# Mutating a minibinder against ribosome hibernation promoting factor

Target, ribosome hibernation promoting factor (Bacteroidota/Chlorobiota group), possibly a single domain: MAFQTQITTRHVNVSDRVREYAEERTAKLEQFFDNIIDAHVILGEDNSPASNKTAEININVYQKQLSAEDSASTYEEAINLCVDHLRRQLEKYKSKLRSRDKDAHR

Starting minibinder, 94 residues: EPLFPLPRGRPIVRIRPEEYGFPPPEEVRPDDRTTLMGLARSPDGKGLQPFVFNQHFPAAEAPANAERLRAVVREELGLRDVEVQAMPVERDRD

Folding the sequences together gives this model.
């Protein structure tokens, strides 16, 4: 069963295509961890002369939130960077869970 | 210990802190970044309503923010048996 993804924009307008891209890419994180509670995607712009489209993606898992933030020249690229960061963070989270299980079996 | 597992697939209420008088978030150190989530019951006692707090804050602020959030959920949203959990936020800082 898929988790809910909500999208917030901060002082920017983004196309429906970008919104759908954010939902699709974020939803694929379930392939790496099947107990994600929900996701929140925040899209904005900063004052950088280039690569000024920003994305922040926060996902709630059991007992913690994993967060990624990045910027790029397009929202799609910024979203992809965040998803890549979250994939690595999910791997760390899963590894920590395995370590706790190992200690419990001593 | 976790307070509860949150049910999957339920609509999640997002609490907008600026609407309820929470102070603006301070800059937080990466190892101290904290947020809140919670679970409550509908007024009839039968449904569960998960909710999340859309603000990161230093861990030292968690007790005050959690108490205020419990009050908001109870008084403004009319929910019962309100439970709030403070939890760490992990973020890539590069």
């Amino acid at each position: 069963m898929a988790f809910q993804t909500q999208i917030t924009t901060r002082h920017v307008n983004v196309s429906d295509r970008v919104r759908e891209y954010a939902e699709e890419r974020t939803a694929k994180l379930e392939q790496f961890f099947d107990n994600i509670i929900d996701a929140h995607v925040i899209l904005g712009e900063d004052n950088s002369p280039a690569s000024n489209k920003t994305a922040e993606i926060n996902i709630n898992v059991y007992q913690k939130q994993l967060s990624a933030e990045d910027s790029a020249s397009t929202y799609e690229e910024a979203i992809n960077l965040c998803v890549d960061h979250l994939r690595r963070q999910l791997e760390k989270y899963k590894s920590k869970l395995r370590s706790r299980d190992k200690d419990a079996h001593r | 210990e976790p307070l509860f597992p949150l049910p999957r697939g339920r609509p999640i209420v997002r609490i907008r802190p600026e609407e309820y008088g929470f102070p603006p978030p301070e800059e937080v150190r990466p190892d101290d970044r904290t947020t809140l989530m919670g679970l409550a019951r509908s007024p009839d006692g039968k449904g569960l309503q998960p909710f999340v707090f859309n603000q990161h804050f230093p861990a030292a602020e968690a007790p005050a923010n959690a108490e205020r959030l419990r009050a908001v959920v109870r008084e403004e949203l009319g929910l019962r048996d309100v439970e709030v959990q403070a939890m760490p936020v992990e973020r890539d800082r590069d």

The site centered on the target strand running from Lys64 to Glu69, which paired with the binder's third strand. The binder's N-terminal loop reached across to target Tyr62, Ile37, Asp38 and Gln6, while its C-terminal end met a target helix at His85.

All structures and mutation effects were inferred from a prediction model, and none was measured. Each mutant was built on and compared with the best design so far, called the working design. Mutations always refer to the binder, and the contact partners named for binder residues belong to the target.

## 1. P2L + R8E + V52H + E90Q

Binder Pro2 rested against target Tyr62 and Gln63, Arg8 formed a salt bridge with Glu30, and Val52 grazed Asn60. Glu90 made salt bridges with Lys64 and Lys96 and paired its backbone with Gln65 and Ser67.

As long as these mutations were included, the binder was predicted to underperform the starting design by far. The model could not place it reliably. Reversing one charge and neutralizing another may have removed favorable electrostatics.

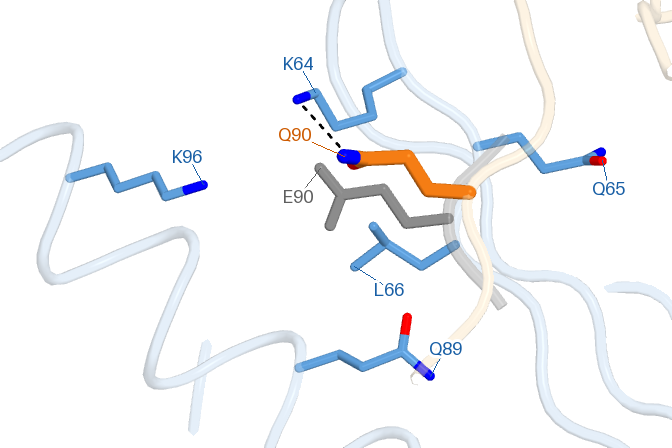
E90Q near target Lys64, Gln65 and Lys96, with the old side chain gray, the new one orange and target residues blue. Each close-up shows one of several predicted models, with close polar atoms joined by dashes; the discussion ignores those that don't recur across predictions.

## 2. P2D + P5A + R14H + H56P

Binder Pro2 and Pro5 both touched target Tyr62. Arg14 formed a salt bridge with Asp38, lay against His40, and hydrogen-bonded to Gln6 and the Ala39 backbone. His56 hydrogen-bonded to Gln65.

When these mutations were introduced, the modelled complex was much weaker, and its geometry was uncertain. Histidine is shorter than arginine and mostly neutral, so it was probably a poor partner for Asp38, though the other changes could have mattered as much.

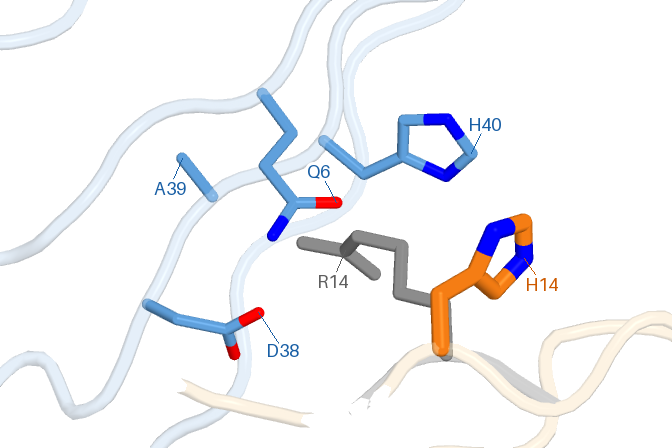
R14H, laid onto the earlier design's pose, near target Gln6, Asp38, Ala39 and His40.

## 3. I12R + D92H

Binder Ile12 lay against target Asp38 and made a backbone hydrogen bond to Gln6. Asp92 hydrogen-bonded to His85.

Carrying this pair, the binder was expected to bind far worse than the starting design. No dependable arrangement emerged, so contacts could not explain the loss.

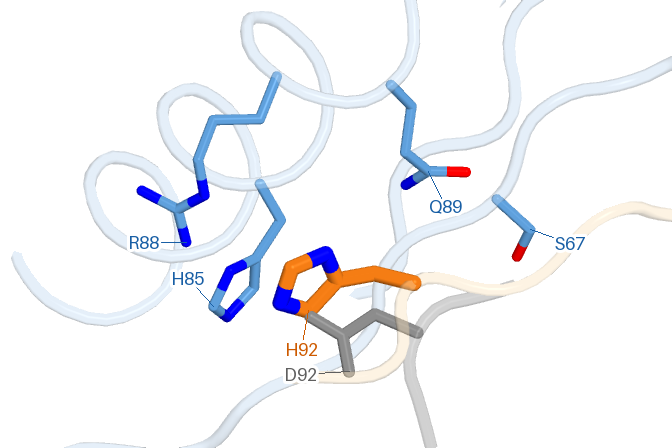
D92H near target Ser67, His85, Arg88 and Gln89.

## 4. L3Q + L6E + M37Q + M87V

Binder Leu3 had no lasting contact, and Leu6 touched target Ile37. Met37 lay against target Ile37 and Asn60, and Met87 against Asn60, Gln63 and Lys64.

In our computational screen, this combination was predicted to strengthen binding, and it became the working design. The binder shifted on the target. Gln37 hydrogen-bonded to Asn60 and the backbones of Val61, Gln63 and Lys64. Glu6 hydrogen-bonded to Asn35 and touched Tyr62, Val87 kept contact with Gln63 and Lys64, and Gln3 stayed free.

Binder Phe4 and Pro7 also engaged Tyr62, while Arg8 lost its salt bridge. Glutamine's amide can satisfy backbone groups that methionine cannot, a plausible source of the gain, although no mutation was isolated.

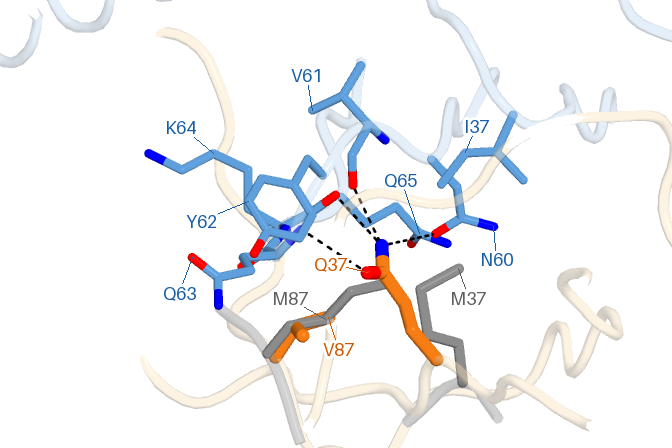
M37Q and M87V beside target Ile37 and the stretch from Asn60 to Gln65.

## 5. Q37F + E90D

Binder Gln37 held the hydrogen-bond network around target Asn60. Glu90 formed a salt bridge with Lys64 and took part in the strand pairing.

With both included, the binder was predicted to fall far short of the working design. Asp90 preserved those contacts, but Phe37 traded the hydrogen bonds for packing against target Ile37, Tyr62 and Gln63. Binder Phe4 also lost its bond to Tyr62. The ring probably left target backbone groups unsatisfied.

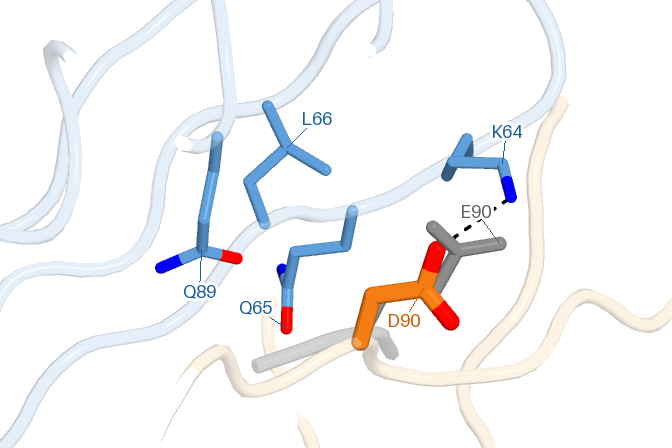
E90D near target Lys64, Gln65, Leu66 and Gln89.

## 6. F4W + T35D + V87W + D92E

The backbone of binder Phe4 hydrogen-bonded to target Tyr62. Thr35 touched Gln65, Val87 touched Gln63 and Lys64, and Asp92 now formed salt bridges with Arg88 and Lys92.

When these changes were introduced, the predicted complex was far weaker and had no well-defined orientation. Tryptophan may have crowded position 87, or aspartate may have destabilized the binder's first strand.

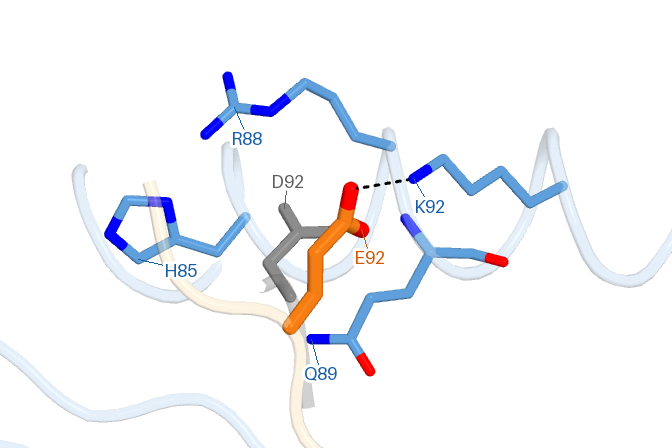
D92E near target His85, Arg88, Gln89 and Lys92.

## 7. R33V + V52I

Binder Arg33 formed salt bridges with target Glu56 and Glu69 and a hydrogen bond with Ser67. Val52 sat against Asp38.

Carrying these mutations, the binder was predicted to bind much worse than the working design. Val33 lost touch with the target. Ile52 still met Asp38, but nearby binder Asn54 lost its hydrogen bonds to Gln6 and Asp38. Removing the positive charge facing the target's glutamates was a likely cost.

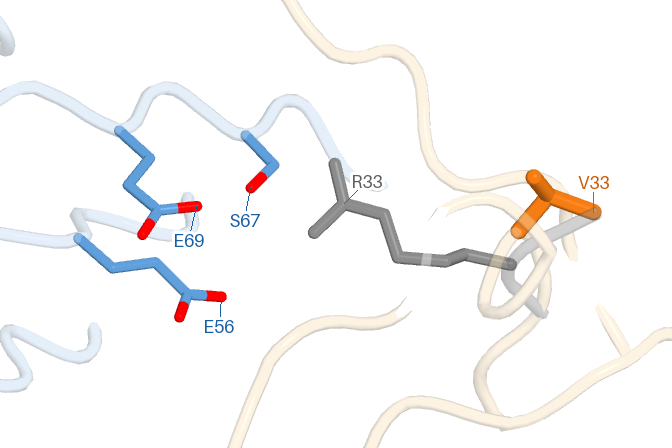
R33V near target Glu56, Ser67 and Glu69.

## 8. Q37M + Q55L + H56F + V87M

Binder Gln37 bonded to target Asn60 and the adjacent backbone, Gln55 had no regular partner, His56 bonded to Gln65, and Val87 touched Gln63 and Lys64.

In the screen, this set was predicted to weaken binding severely, and the binder could not be positioned with confidence. It restored two starting methionines and replaced polar side chains with hydrophobic ones, which presumably cost the hydrogen bonds at positions 37 and 56.

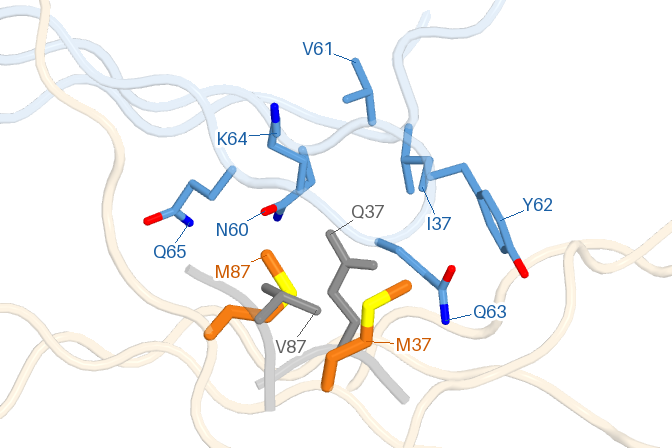
Q37M and V87M beside target Ile37 and Asn60 through Gln65.

## 9. F4M + E6A + Q37V + R91M

Binder Phe4 and Glu6 engaged target Tyr62, with Glu6 also bonding to Asn35. Gln37 bonded around Asn60, and Arg91 only brushed Ser67 and Gln89.

As long as these were present, the binder was expected to trail the working design by a wide margin. Met4 and Val37 made only faint contacts, and Ala6 made no steady one. Met91 settled against Ser67 and Glu69, apparently too little to offset the lost hydrogen bonds.

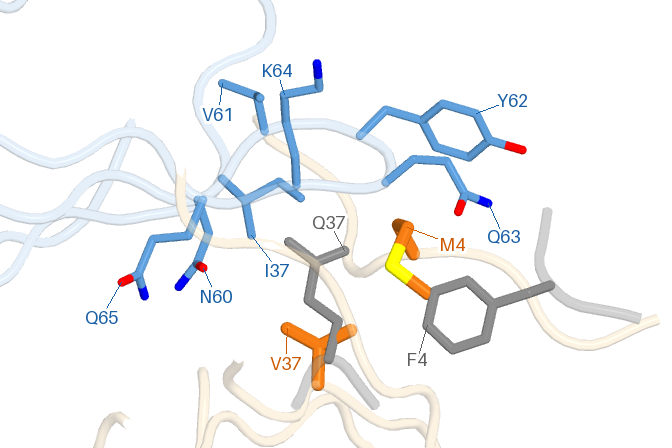
Q37V and F4M near target Ile37, Asn60, Tyr62 and their neighbors.

## 10. P5Y + Q37L

Binder Pro5 grazed target Tyr62, while Gln37 bonded to Asn60 and the backbone beyond it.

When the pair was introduced, the computed complex was much weaker. Tyr5 found no partner, and Leu37 simply leaned on Asn60. Binder Phe4 and Glu6 lost their hydrogen bonds too. Leucine is close to glutamine in size, suggesting that polarity mattered here, although losing the proline may also have loosened the loop.

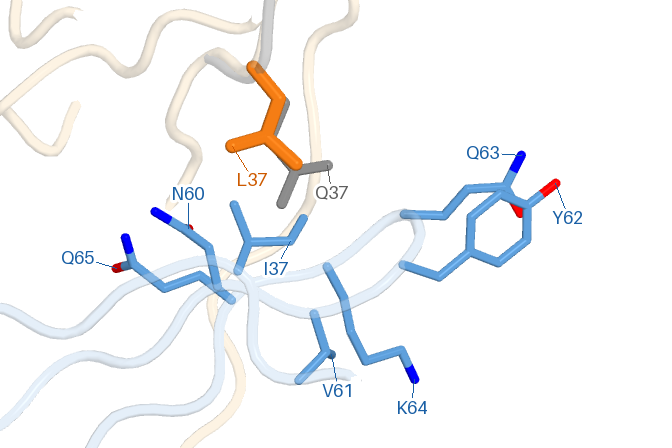
Q37L beside target Ile37 and Asn60 through Gln65.

## 11. P25L + E90T + R91L + D92S

Binder Pro25 had no steady contact, and Arg91 skimmed target Ser67 and Gln89. Glu90 formed a salt bridge with Lys64, as Asp92 did with Arg88 and Lys92.

Carrying all four, the binder was predicted to bind like the working design, which was retained. Leu25 reached target Ile42, and Thr90 kept the strand pairing without the salt bridge. Leu91 lay across Ser67, Ala68 and Glu69, while Ser92 added backbone bonds to Ser67 and Glu69. New packing and longer pairing may have balanced the lost charges.

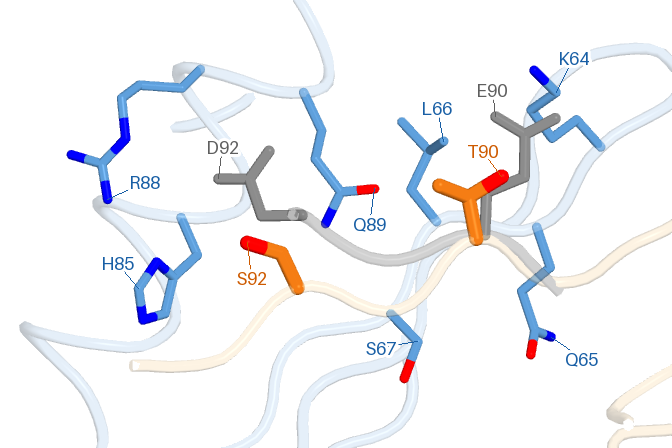
E90T and D92S near target Lys64 through Ser67, His85, Arg88 and Gln89.

## 12. P5I + R10F + E75R + E90D

Binder Pro5 lightly touched target Tyr62, Arg10 rested on Met1, and Glu90 paired with Lys64. Glu75, in the binder's helix, had no lasting contact.

Our screen predicted that these mutations would weaken binding. Asp90 retained the salt bridge and strand pairing, and the other new residues did not engage the target. Binder Phe4 and Glu6 lost their hold on Tyr62 and Asn35, pointing to a disturbed N-terminal loop as a possible cause.

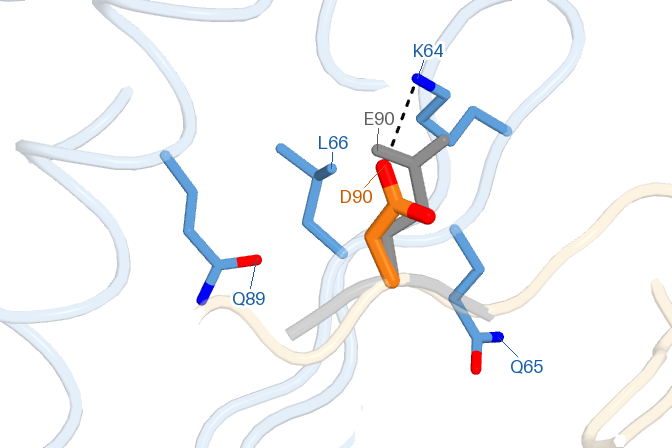
E90D beside target Lys64, Gln65, Leu66 and Gln89.

## 13. R10V + E90R

Binder Arg10 touched target Met1, and Glu90 offered a negative charge to Lys64.

With these mutations included, the binder was predicted to underperform the working design greatly. Val10 lost contact, and Arg90 kept the backbone pairing but put a positive charge beside Lys64. Repulsion would fit the milder result of the mutant with neutral Thr90, though binder Phe4 and Glu6 also lost their bonds again.

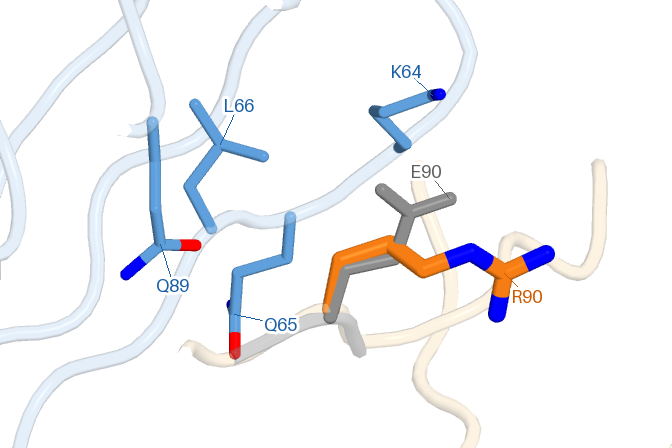
E90R near target Lys64, Gln65, Leu66 and Gln89.

## 14. R33V + V52K

Binder Arg33 engaged target Glu56, Ser67 and Glu69, and Val52 touched Asp38.

When both were mutated, the modelled complex was far weaker. Val33 again had no partner. Lys52 lay against Asp38 without forming a salt bridge, and binder Asn54 lost its bond to that aspartate. As in mutant 7, the missing arginine and a larger residue at 52 could both have contributed.

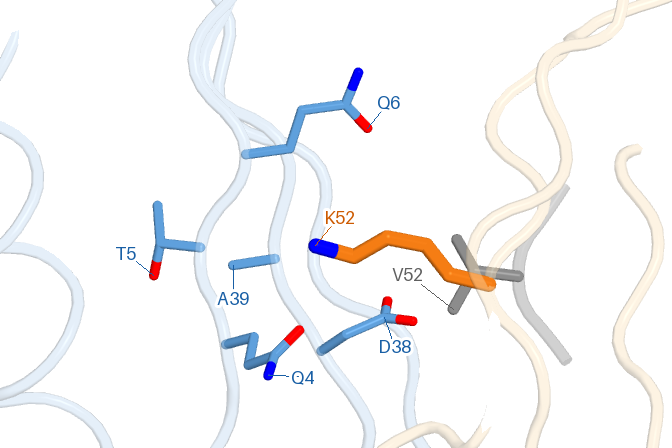
V52K near target Gln4, Gln6, Asp38 and Ala39.

## 15. Q37F + Q55L + H56L + V89A

Binder Gln37 bonded around target Asn60, and Gln55 was free. His56 hydrogen-bonded to Gln65, which Val89 also touched.

Carrying this set, the binder was expected to bind far worse than the working design, and its placement was unreliable. The changes probably stripped polar partners from Asn60 and Gln65 while reducing packing along the paired strand.

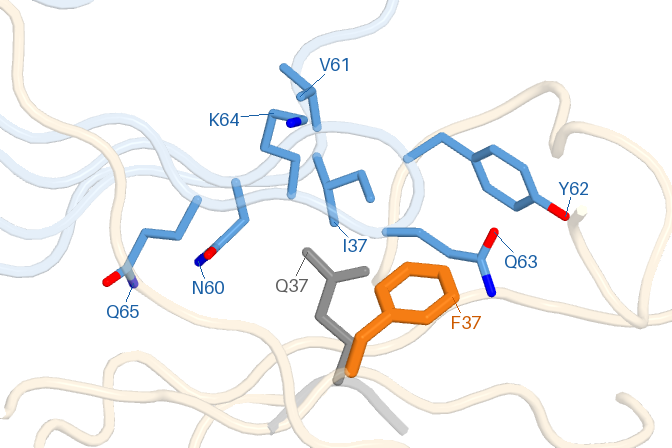
Q37F beside target Ile37 and Asn60 through Gln65.

## 16. F4L + N54P

Binder Phe4 bonded to target Tyr62 through its backbone. Asn54 hydrogen-bonded to Gln6 and Asp38 and lay against His40.

In the screen, this pair was predicted to leave binding essentially unchanged, and it was not adopted. Leu4 kept the backbone bond, so the aromatic ring seemed unnecessary. Pro54 only grazed His40, suggesting that the asparagine's hydrogen bonds were dispensable and probably did not explain mutants 7 and 14.

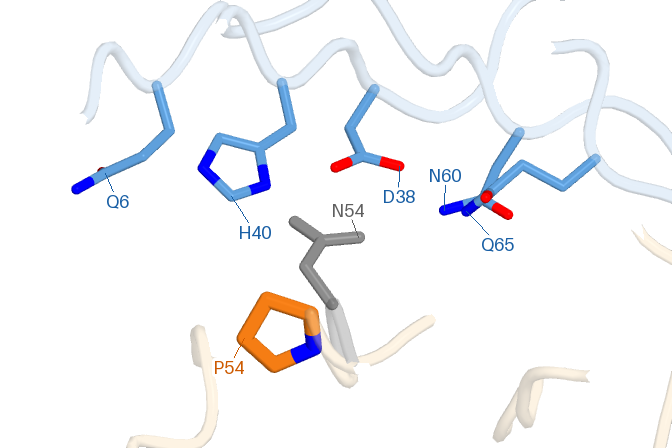
N54P near target Gln6, Asp38, His40, Asn60 and Gln65.

## 17. R33V + P88G

Binder Arg33 formed salt bridges with target Glu56 and Glu69. Pro88 touched Lys64 and paired its backbone with Gln65.

As long as both changes were included, the binder was predicted to underperform the working design. Gly88 kept the backbone bond but lost the packing, and Val33 made no lasting contact. This decline, with Val52 intact, strengthened the case for Arg33, although glycine may also have made the strand more flexible.

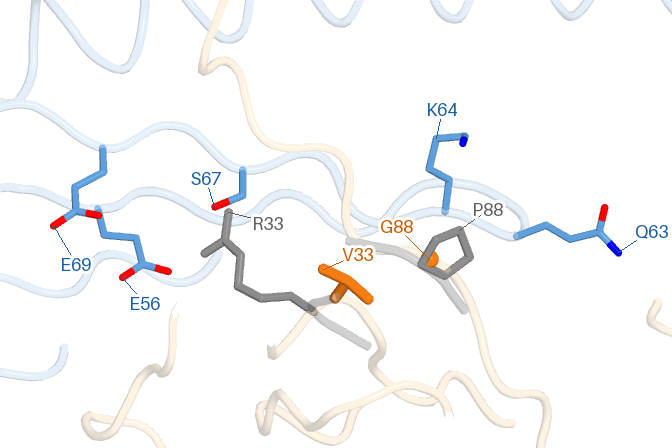
P88G and R33V near target Glu56, Gln63, Lys64, Ser67 and Glu69.

## 18. R91L + D92Y

Binder Arg91 made glancing contact with target Ser67 and Gln89. Asp92 touched Gln89 and formed salt bridges with Arg88 and Lys92.

When these mutations were introduced, the predicted complex was tighter, and this mutant became the working design. Leu91 covered Ser67, Ala68 and Glu69. Tyr92 paired its backbone with Ser67 and nestled against Ala68, His85, Arg88 and Gln89. Binder Arg33 kept its salt bridge to Glu69 but released Glu56 and Ser67.

Broad packing between the target's strand and helix probably outweighed the lost salt bridges. Mutant 11 also had Leu91, which hinted at a role for the tyrosine, but its other differences prevented firm attribution.

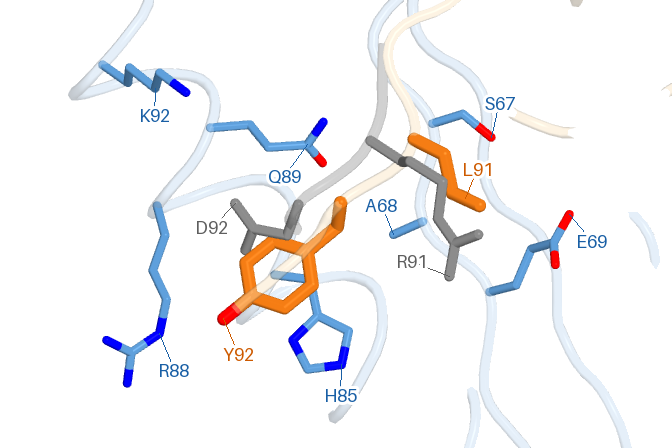
D92Y and R91L near target Ser67, Ala68, Glu69, His85, Arg88, Gln89 and Lys92.

## 19. P7E + R10P + Q37E + E90M

Binder Pro7 lay against target Ile37 and Tyr62, and Arg10 brushed Met1 and Gln4. Gln37 held its network around Asn60, and Glu90 its salt bridge with Lys64.

Carrying these mutations, the binder was predicted to bind far worse than the working design, with no trustworthy placement. Glutamate resembles glutamine in shape but cannot normally donate hydrogen bonds to backbone carbonyls. Moving a proline within the loop may also have been disruptive.

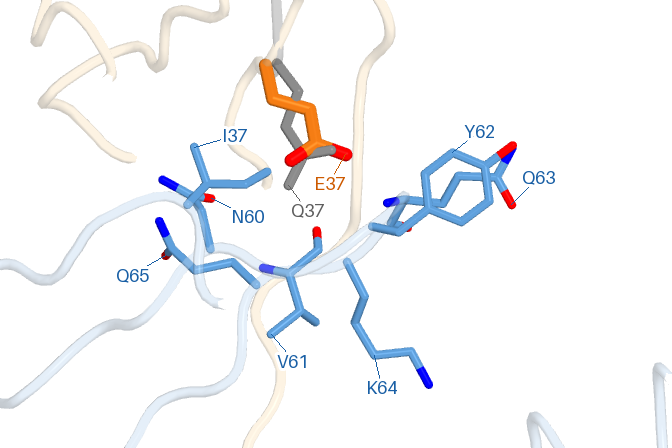
Q37E, laid onto the earlier design's pose, beside target Ile37 and Asn60 through Gln65.

## The final design and what the target favored

Mutant 18 was the best overall, carrying L3Q + L6E + M37Q + M87V + R91L + D92Y. It was predicted to bind far better than the starting design, with a confidently modelled interface.

Final sequence: EPQFPEPRGRPIVRIRPEEYGFPPPEEVRPDDRTTLQGLARSPDGKGLQPFVFNQHFPAAEAPANAERLRAVVREELGLRDVEVQAVPVELYRD

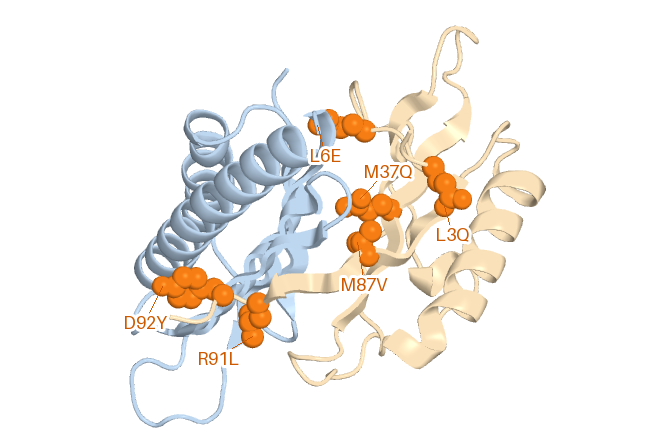
The final complex, with the target pale blue, the binder pale orange and side chains that differ from the start as orange spheres.

The predictions favored a binder strand paired with target Gln65 and Ser67 through positions 88, 90 and 92, with compact valines at 87 and 89. At its end they favored a hydrophobic leucine at 91 and an aromatic tyrosine at 92, reaching the target helix. Glutamate at 90 complemented target Lys64, though threonine was tolerated in one combination.

Beside that strand, they favored glutamine at binder position 37, bonding to target Asn60 and the nearby backbone, and arginine at 33, facing Glu69. The best design also held target Tyr62 with binder Phe4, Glu6 and Pro7, Asp38 with Arg14, and Gln65 with His56. Positions 4 and 54 tolerated leucine and proline together.

The predictions argued against hydrophobic or acidic residues at 37, losing the arginine at 33, a positive charge at 90, and changes that pulled the N-terminal loop off Tyr62. Because every mutant combined several mutations, each of these preferences remained an inference.